The binder covers a surface of a DUF397 domain-containing protein from Pseudonocardiaceae where two helical segments and the loops that follow them lie side by side. Glycines, valines and a leucine give this patch a largely nonpolar character, with acidic side chains and an arginine alongside. The binder is a 92-residue minibinder that faces it with its first and third helices.

Target sequence: MTATLGRAGWRISSYSSNGESCVDVDFTASGVEIRHSQHPHGPRIEFTADEWTAWLDEVGGGVVTNDNGAVTVRTYDGGWLVTAMRTSHELRYTIAEIDAFRRGVLDGEFSRENALAATP

Starting binder sequence: NPPPATPEERREAERIEEEIIRILDFRQEGYQLFQENPSEEFANLLEIALEIFSRYLREAEKSPYLTPRGRRLIRIAQRGVARLRRAVRRFQ

Predicted starting complex, target first:
């Protein structure tokens, strides 16, 4: 009962193959959380609503300046290392996982408005 | 307003969206290379490309063939203009 307040449920990009390997996103009352879908008990990184919007603009726009307030991204041979500024928690994503996430971002799949509108 | 109906109108809408995505991909790759080897000369080249892309985006915004997705892509690309300029000017 109390678990339903402000939770939209974990979701992945429609461009992810069967949900097996992807950026996993959940909208909460206080903002947004991400994790790796294959590590549901692994680290989570939290964003405020403003930080999320700023990060999505960096991801979708392809100019990742790390000015979003929540995370820094370091690129490496096989993808991204995403590090939470507040906790130093890390999430590692392959190039394919990031491309799928970015495609979903460009389609508007991860805005709070669209996530909440998808709930009947 | 209904979406473009004719096959030709659909192809033009898709072409616009594909070109915007190519611009976004090019900027992502260019900025990543810049972060690895920043210089004033590279920053100047990125600003020139940004000006070219900004002009294209303003013209594309006027197209009668834009879909909701196309409009979203344009807005994402336009919001990144100021961000990129700020980032590269730190090296000028």
């Amino acid at each position: 009962m109390t678990a339903t307040l402000g939770r939209a449920g974990w979701r992945i990009s429609s461009y992810s193959s069967n949900g097996e390997s992807c950026v996993d996103v959940d909208f909460t009352a206080s903002g947004v959380e991400i994790r790796h879908s294959q590590h549901p008990h692994g680290p989570r990184i939290e964003f405020t609503a403003d930080e999320w919007t700023a990060w999505l603009d960096e991801v979708g726009g392809g100019v990742v300046t790390n000015d979003n307030g929540a995370v820094t991204v370091r690129t490496y041979d096989g993808g991204w290392l995403v590090t939470a500024m507040r906790t130093s928690h890390e999430l590692r994503y392959t190039i394919a996982e990031i491309d799928a996430f970015r495609r979903g971002v460009l389609d508007g799949e991860f805005s709070r408005e669209n996530a909440l509108a998808a709930t009947p | 307003n209904p979406p473009p109906a004719t096959p030709e109108e659909r192809r033009e809408a898709e072409r616009i969206e594909e070109e915007i995505i190519r611009i976004l991909d090019f900027r992502q790759e260019g900025y990543q290379l810049f972060q690895e080897n920043p210089s004033e000369e590279f920053a100047n080249l990125l600003e020139i490309a940004l000006e070219i892309f900004s002009r294209y985006l303003r013209e594309a915004e006027k197209s009668p063939y834009l879909t909701p997705r196309g409009r979203r892509l344009i807005r994402i690309a336009q919001r990144g203009v100021a961000r990129l300029r700020r980032a590269v000017r730190r090296f000028q």

All structures and binding changes described here are computational predictions, not experimental observations.

In the starting design, binder helix 1 places L24 against target G61 and L106, and Y31 against target V63 and T65. Its D25 and Q28 engage target R102, while its R27 hydrogen-bonds to the backbone of target G61. On helix 3, binder L73 and I76 meet target L106, and binder R83 and L84 meet target V63. Binder R69 and R72 engage target D107, and binder R79 pairs with target D57. This design is the initial running best.

With I76F, the binder is predicted to outperform the running best by a wide margin. The isoleucine on helix 3 rests against target G60 and L106, and the phenylalanine keeps both contacts while extending to target D57 and V105. Binder L24 also gains a backbone hydrogen bond with target R102. Because glycine has no side chain, the surface at target G60 probably leaves room that a broad, nonpolar ring fills better than isoleucine does. The edit is carried forward.

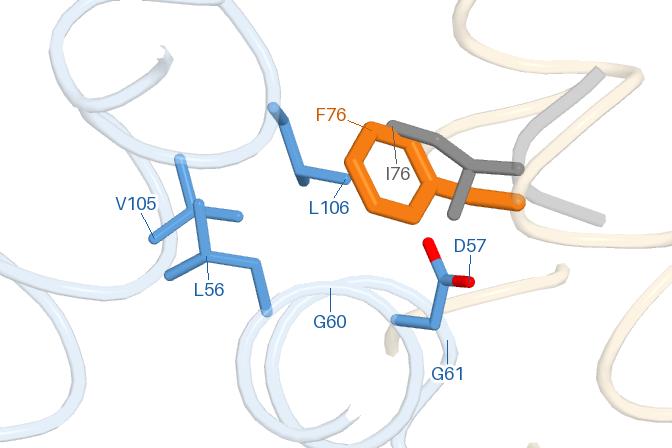
Binder edit I76F beside target D57, G60, V105 and L106, with the old side chain in gray, the new one in orange and target residues in blue. Throughout, dashed lines are the polar contacts of just the one model drawn; the text follows the consensus of the predictions, so the two can differ.

Introduced into this binder, Q32D is a large setback for predicted binding. The helix 1 glutamine only grazes target T75 and W80, and the aspartate has no lasting contact. Elsewhere, binder Y31 gains target V64 and binder R83 forms a salt bridge with target E58, while binder R27 loses target V63. These mixed changes do not explain so large a loss, and Q32 is retained.

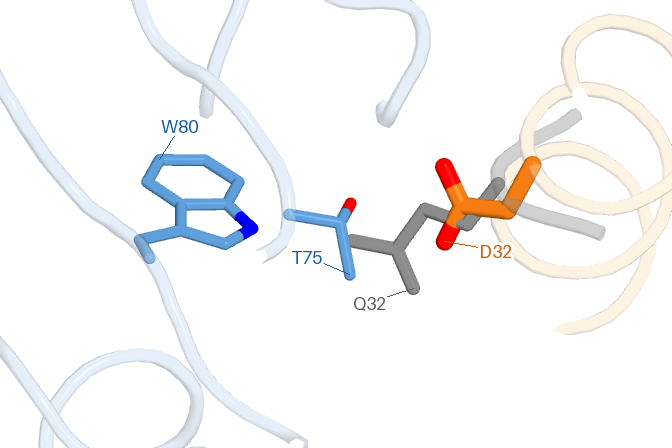
Binder edit Q32D with target T75 and W80.

The sequence containing R72Y is expected to bind the target more loosely than the running best. On helix 3, the arginine lies against target D107 and G108. The tyrosine keeps G108, meets target L106 and hydrogen-bonds to the backbone of target V105, while binder F76 gains target L56. These additions apparently do not make up for removing arginine from beside the acidic D107, and the edit is dropped.

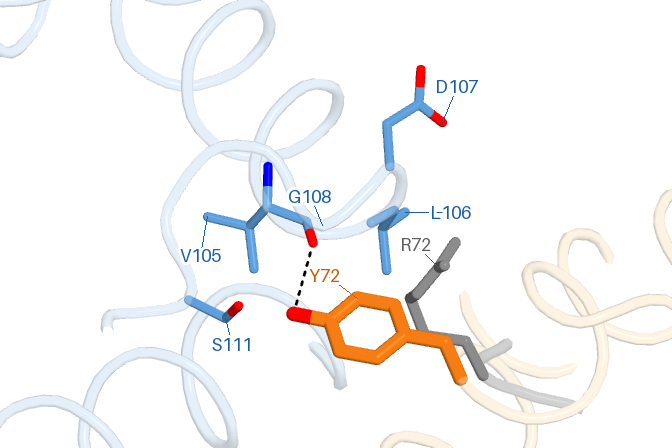
Binder edit R72Y with target V105, L106, D107 and G108.

L73K is, by prediction, a probable impairment. Both side chains reach from helix 3 to target L106, but lysine brings a charge to a nonpolar contact, which is likely unfavorable. Contacts on helix 1 also change: binder L24 and Q28 lose their hydrogen bonds with target R102, and binder D25 comes close to the like-charged target D99. Binder I21 gains target R103, and Q28 trades its packing against target G62 for a hydrogen bond between backbones. The leucine stays.

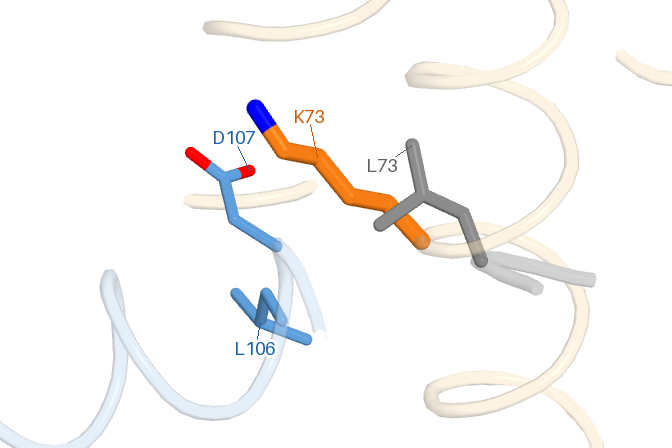
Binder edit L73K with target L106 and D107.

When R27K is assessed, the modelled binder performs like the running best. The helix 1 arginine touches target V63 and hydrogen-bonds to the backbone of target G61, whereas lysine keeps only the V63 contact. The hydrogen bond therefore seems to contribute little net benefit. The candidate is not adopted.

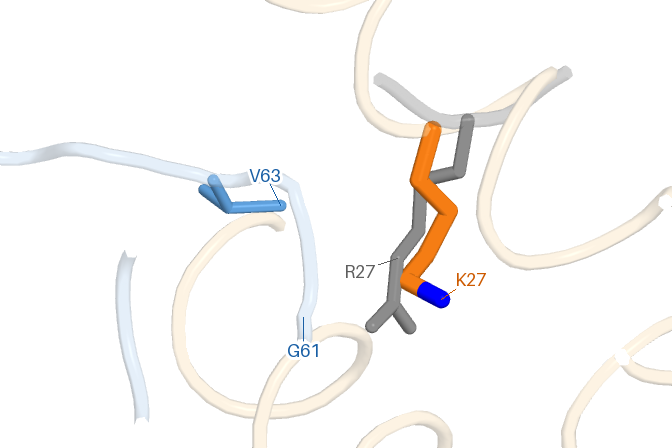
Binder edit R27K with target G61 and V63.

Placed in helix 3, R72H is a major setback for computed binding. Of the arginine's two target partners, histidine keeps G108 and loses D107. It is shorter and mostly uncharged at neutral pH, so it probably lacks both the reach and the charge that suit the end of this target helix. The running best is unchanged.

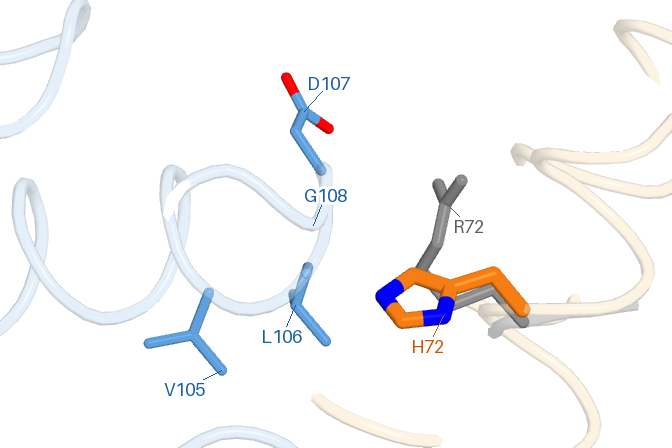
Binder edit R72H with target V105, L106, D107 and G108.

The candidate carrying R72K is predicted to bind far more loosely. Where arginine sits against target D107 and G108, the prediction for lysine gives no reliable placement, so its contacts cannot explain the result. Since the edit preserves positive charge, a reasonable inference is that arginine's length or its flat guanidinium group matters too. The edit is set aside.

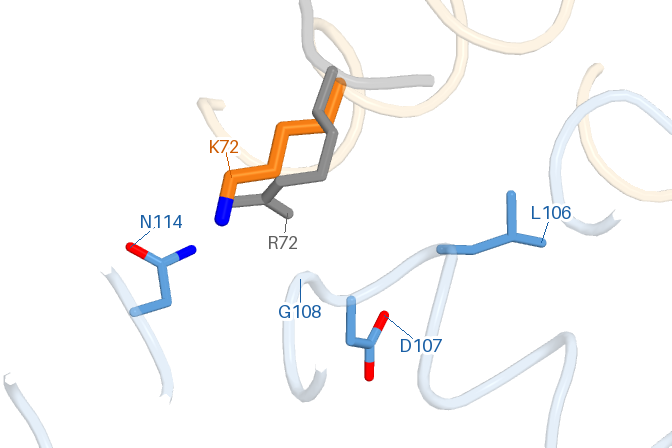
Binder edit R72K with target L106, D107, G108 and N114.

For F76H, the computed effect on binding is a severe impairment. The phenylalanine spans target D57, G60, V105 and L106, but no dependable bound arrangement emerges for histidine. A smaller, more polar ring is presumably a poor match for the glycine, valine and leucine here, which suggests that aromaticity alone is insufficient. F76 remains.

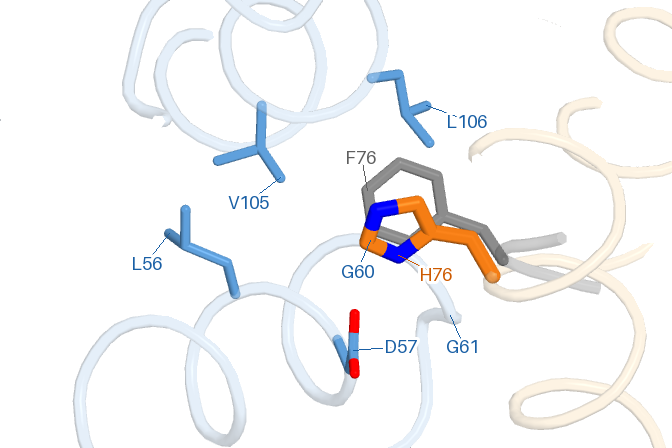
Binder edit F76H with target D57, G60, V105 and L106.

With Q32Y, the binder is predicted to underperform the running best. The tyrosine settles against target T75, whereas the glutamine only brushes target T75 and W80. A firmer contact at this margin of the interface thus brings no advantage, and the contacts leave the cause of the loss unclear. Glutamine is kept.

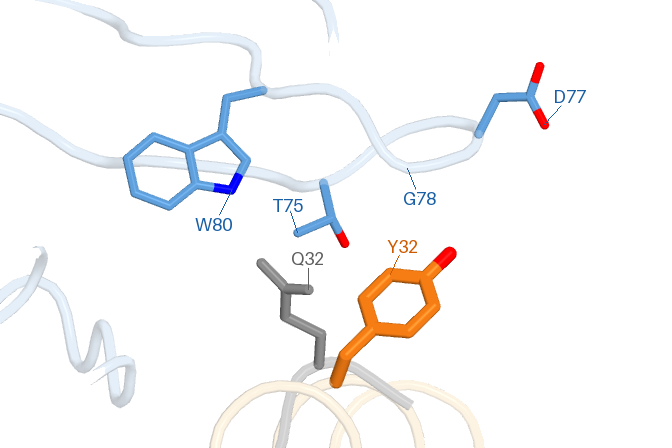
Binder edit Q32Y with target T75, D77, G78 and W80.

Introduced into helix 3, R72F is a setback for modelled binding. The phenylalanine keeps the arginine's contact with target G108 but exchanges target D107 for L106. As with tyrosine, nonpolar contact from a large ring seems only a partial substitute for arginine beside the aspartate. R72 is retained.

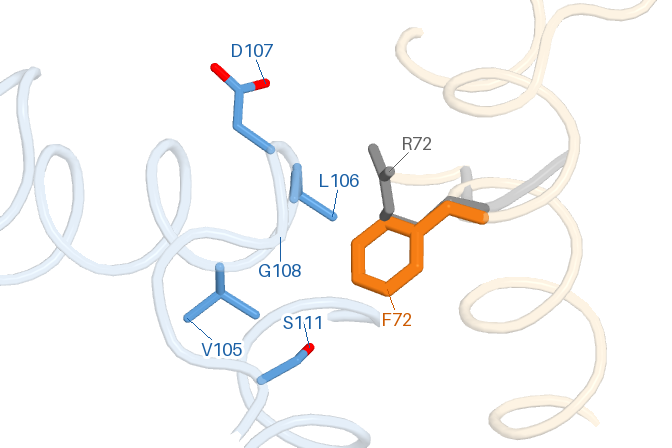
Binder edit R72F with target V105, L106, D107 and G108.

The sequence containing E36Q is expected to bind about as tightly as the running best. On helix 1, glutamate and glutamine each make only glancing contact with target T75, so the charge at this position probably has little bearing on the interface. The edit is not carried forward.

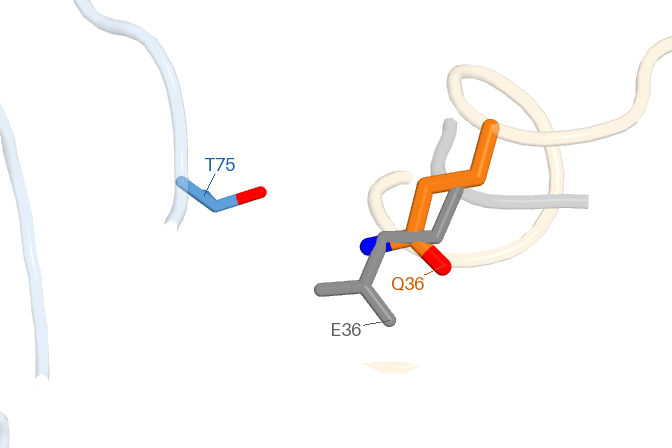
Binder edit E36Q with target T75.

I21E is a probable wash for predicted binding. The helix 1 isoleucine just reaches target R103. Glutamate could in principle pair with that arginine, but it forms no persistent contact, so little appears to be lost or gained. I21 stays.

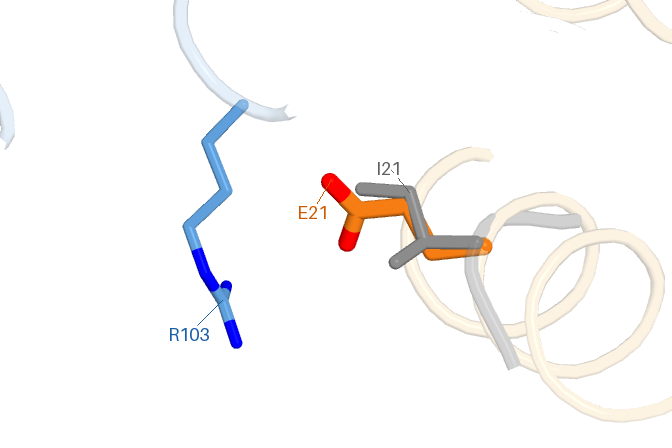
Binder edit I21E with target R103.

With R69P, the binder is computed to fall far short of the running best. The helix 3 arginine forms a salt bridge with target D107, which proline scarcely reaches. Binder L24 and Q28 also lose their interactions with target R102, while gaining target G62 and the backbone of target V64, respectively. The lost charge pair is a likely cause, and proline, which has no backbone amide hydrogen, may also disturb the helix. The candidate is discarded.

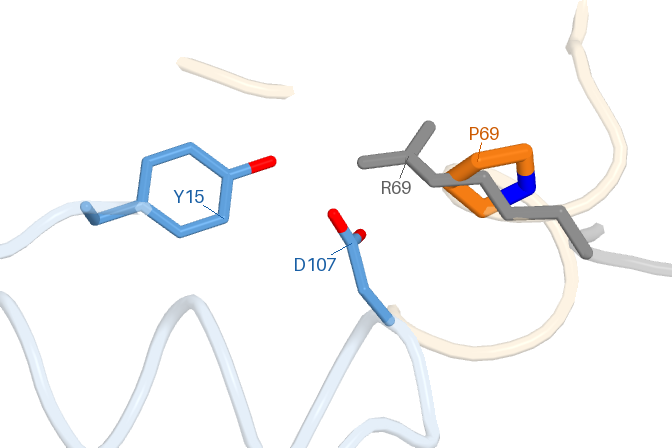
Binder edit R69P with target Y15 and D107.

Introduced into this binder, R27L is a large improvement for predicted binding. The arginine's hydrogen bond to the target G61 backbone and its packing against target V63 give way to light leucine contacts with target G61, G62 and V63. One turn along helix 1, binder Y31 gains target V64. The contacts alone do not account for so large a gain. Since lysine here performs like arginine, one possibility is that a compact, uncharged side chain sits more easily beside this glycine- and valine-rich stretch than either long cation. R27L joins I76F in the running best.

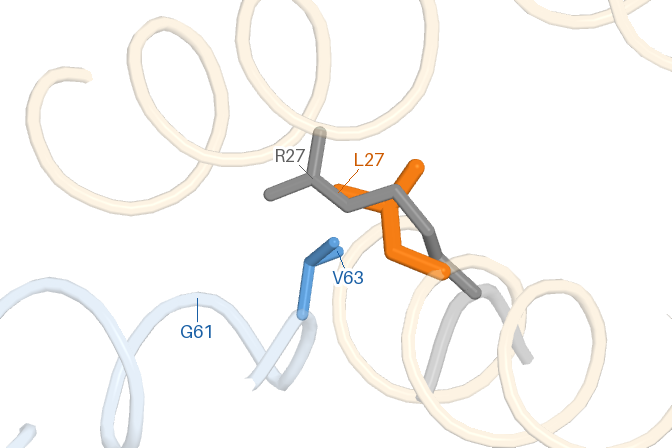
Binder edit R27L with target G61 and V63.

The sequence containing R79Y is expected to bind with roughly unchanged tightness. The helix 3 arginine forms a salt bridge with target D57, whereas the tyrosine lies against target D57 and E58. Nearby, binder R83 gives up target E58 and T65 and pairs with target D67. The gains and losses may offset each other, and the running best keeps R79.

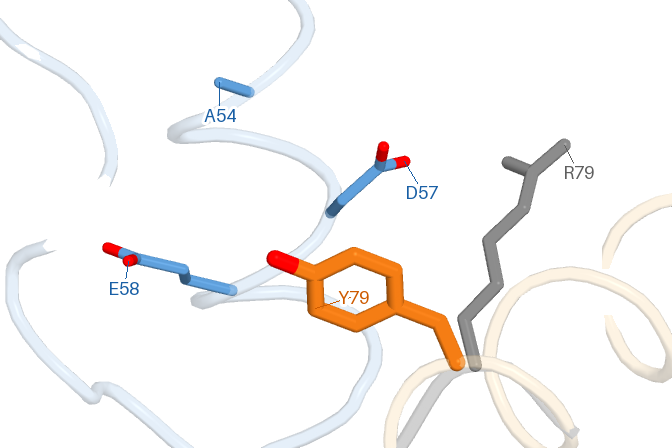
Binder edit R79Y with target A54, D57 and E58.

Y31I is computed to be a probable impairment. The helix 1 tyrosine spans target V63, V64 and T65, but isoleucine reaches only V63. Binder L27 settles against target V63 and binder Q35 hydrogen-bonds to the target V64 backbone, while target R102 loses its hydrogen bond with binder L24 and its packing against binder Q28. The broad ring probably covers this target loop better than a smaller, branched side chain can. Y31 stays.

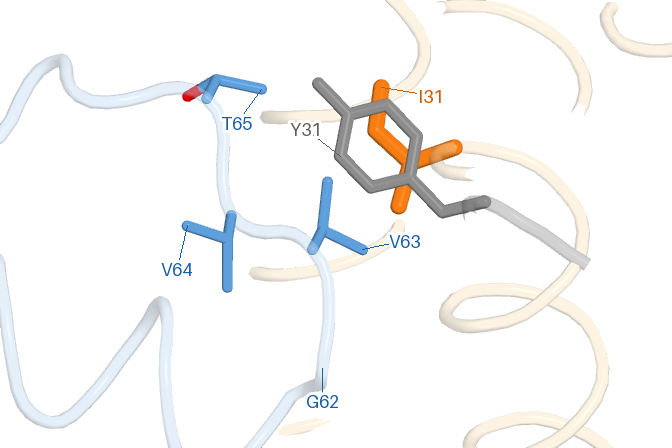
Binder edit Y31I with target G62, V63, V64 and T65.

When I21D is assessed, the modelled binder performs like the running best. Neither isoleucine nor aspartate keeps a lasting target contact from this helix 1 position. Together with the glutamate result, this suggests that the site is too peripheral for an acid to make use of target R103. The edit is not adopted.

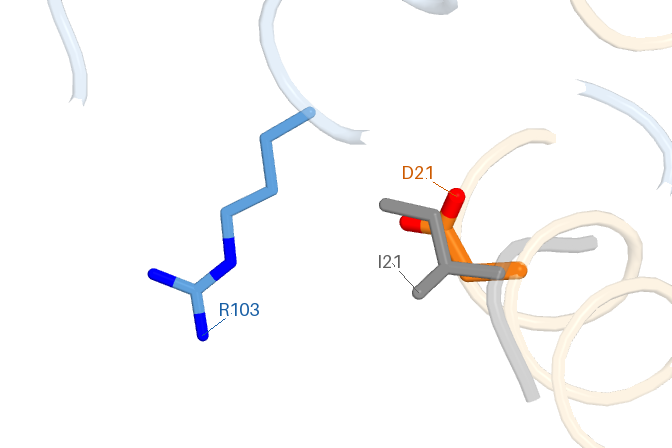
Binder edit I21D with target R103.

The best design overall carries R27L and I76F. It is predicted to bind far better than the starting design, and its interface is modelled with confidence.

Final binder sequence: NPPPATPEERREAERIEEEIIRILDFLQEGYQLFQENPSEEFANLLEIALEIFSRYLREAEKSPYLTPRGRRLIRFAQRGVARLRRAVRRFQ

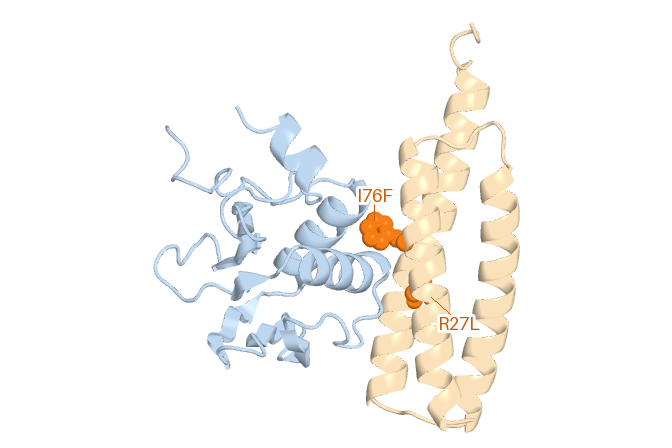
The final complex, with the target in pale blue, the binder in pale orange and the side chains from R27L and I76F as orange spheres.

The predictions favor a binder with a nonpolar center and polar partners around it. At the center, they favor phenylalanine at binder position 76, spanning target D57, G60, V105 and L106, and leucine at 73 against target L106. Along the target stretch from G61 to T65, they favor leucine over arginine or lysine at binder position 27, and tyrosine over isoleucine at 31. Beside target D107, they favor arginine at binder positions 69 and 72, although 69 is compared only with proline. Binder L24, D25, Q28, R83 and L84 also hold contacts in the final model, but no candidate tests them. The edits tried at binder positions 21, 36 and 79 make little predicted difference. The binder changes that the predictions disfavor are histidine at 76, lysine at 73, proline at 69, aspartate or tyrosine in place of Q32, and every replacement tried for R72, including the similarly charged lysine.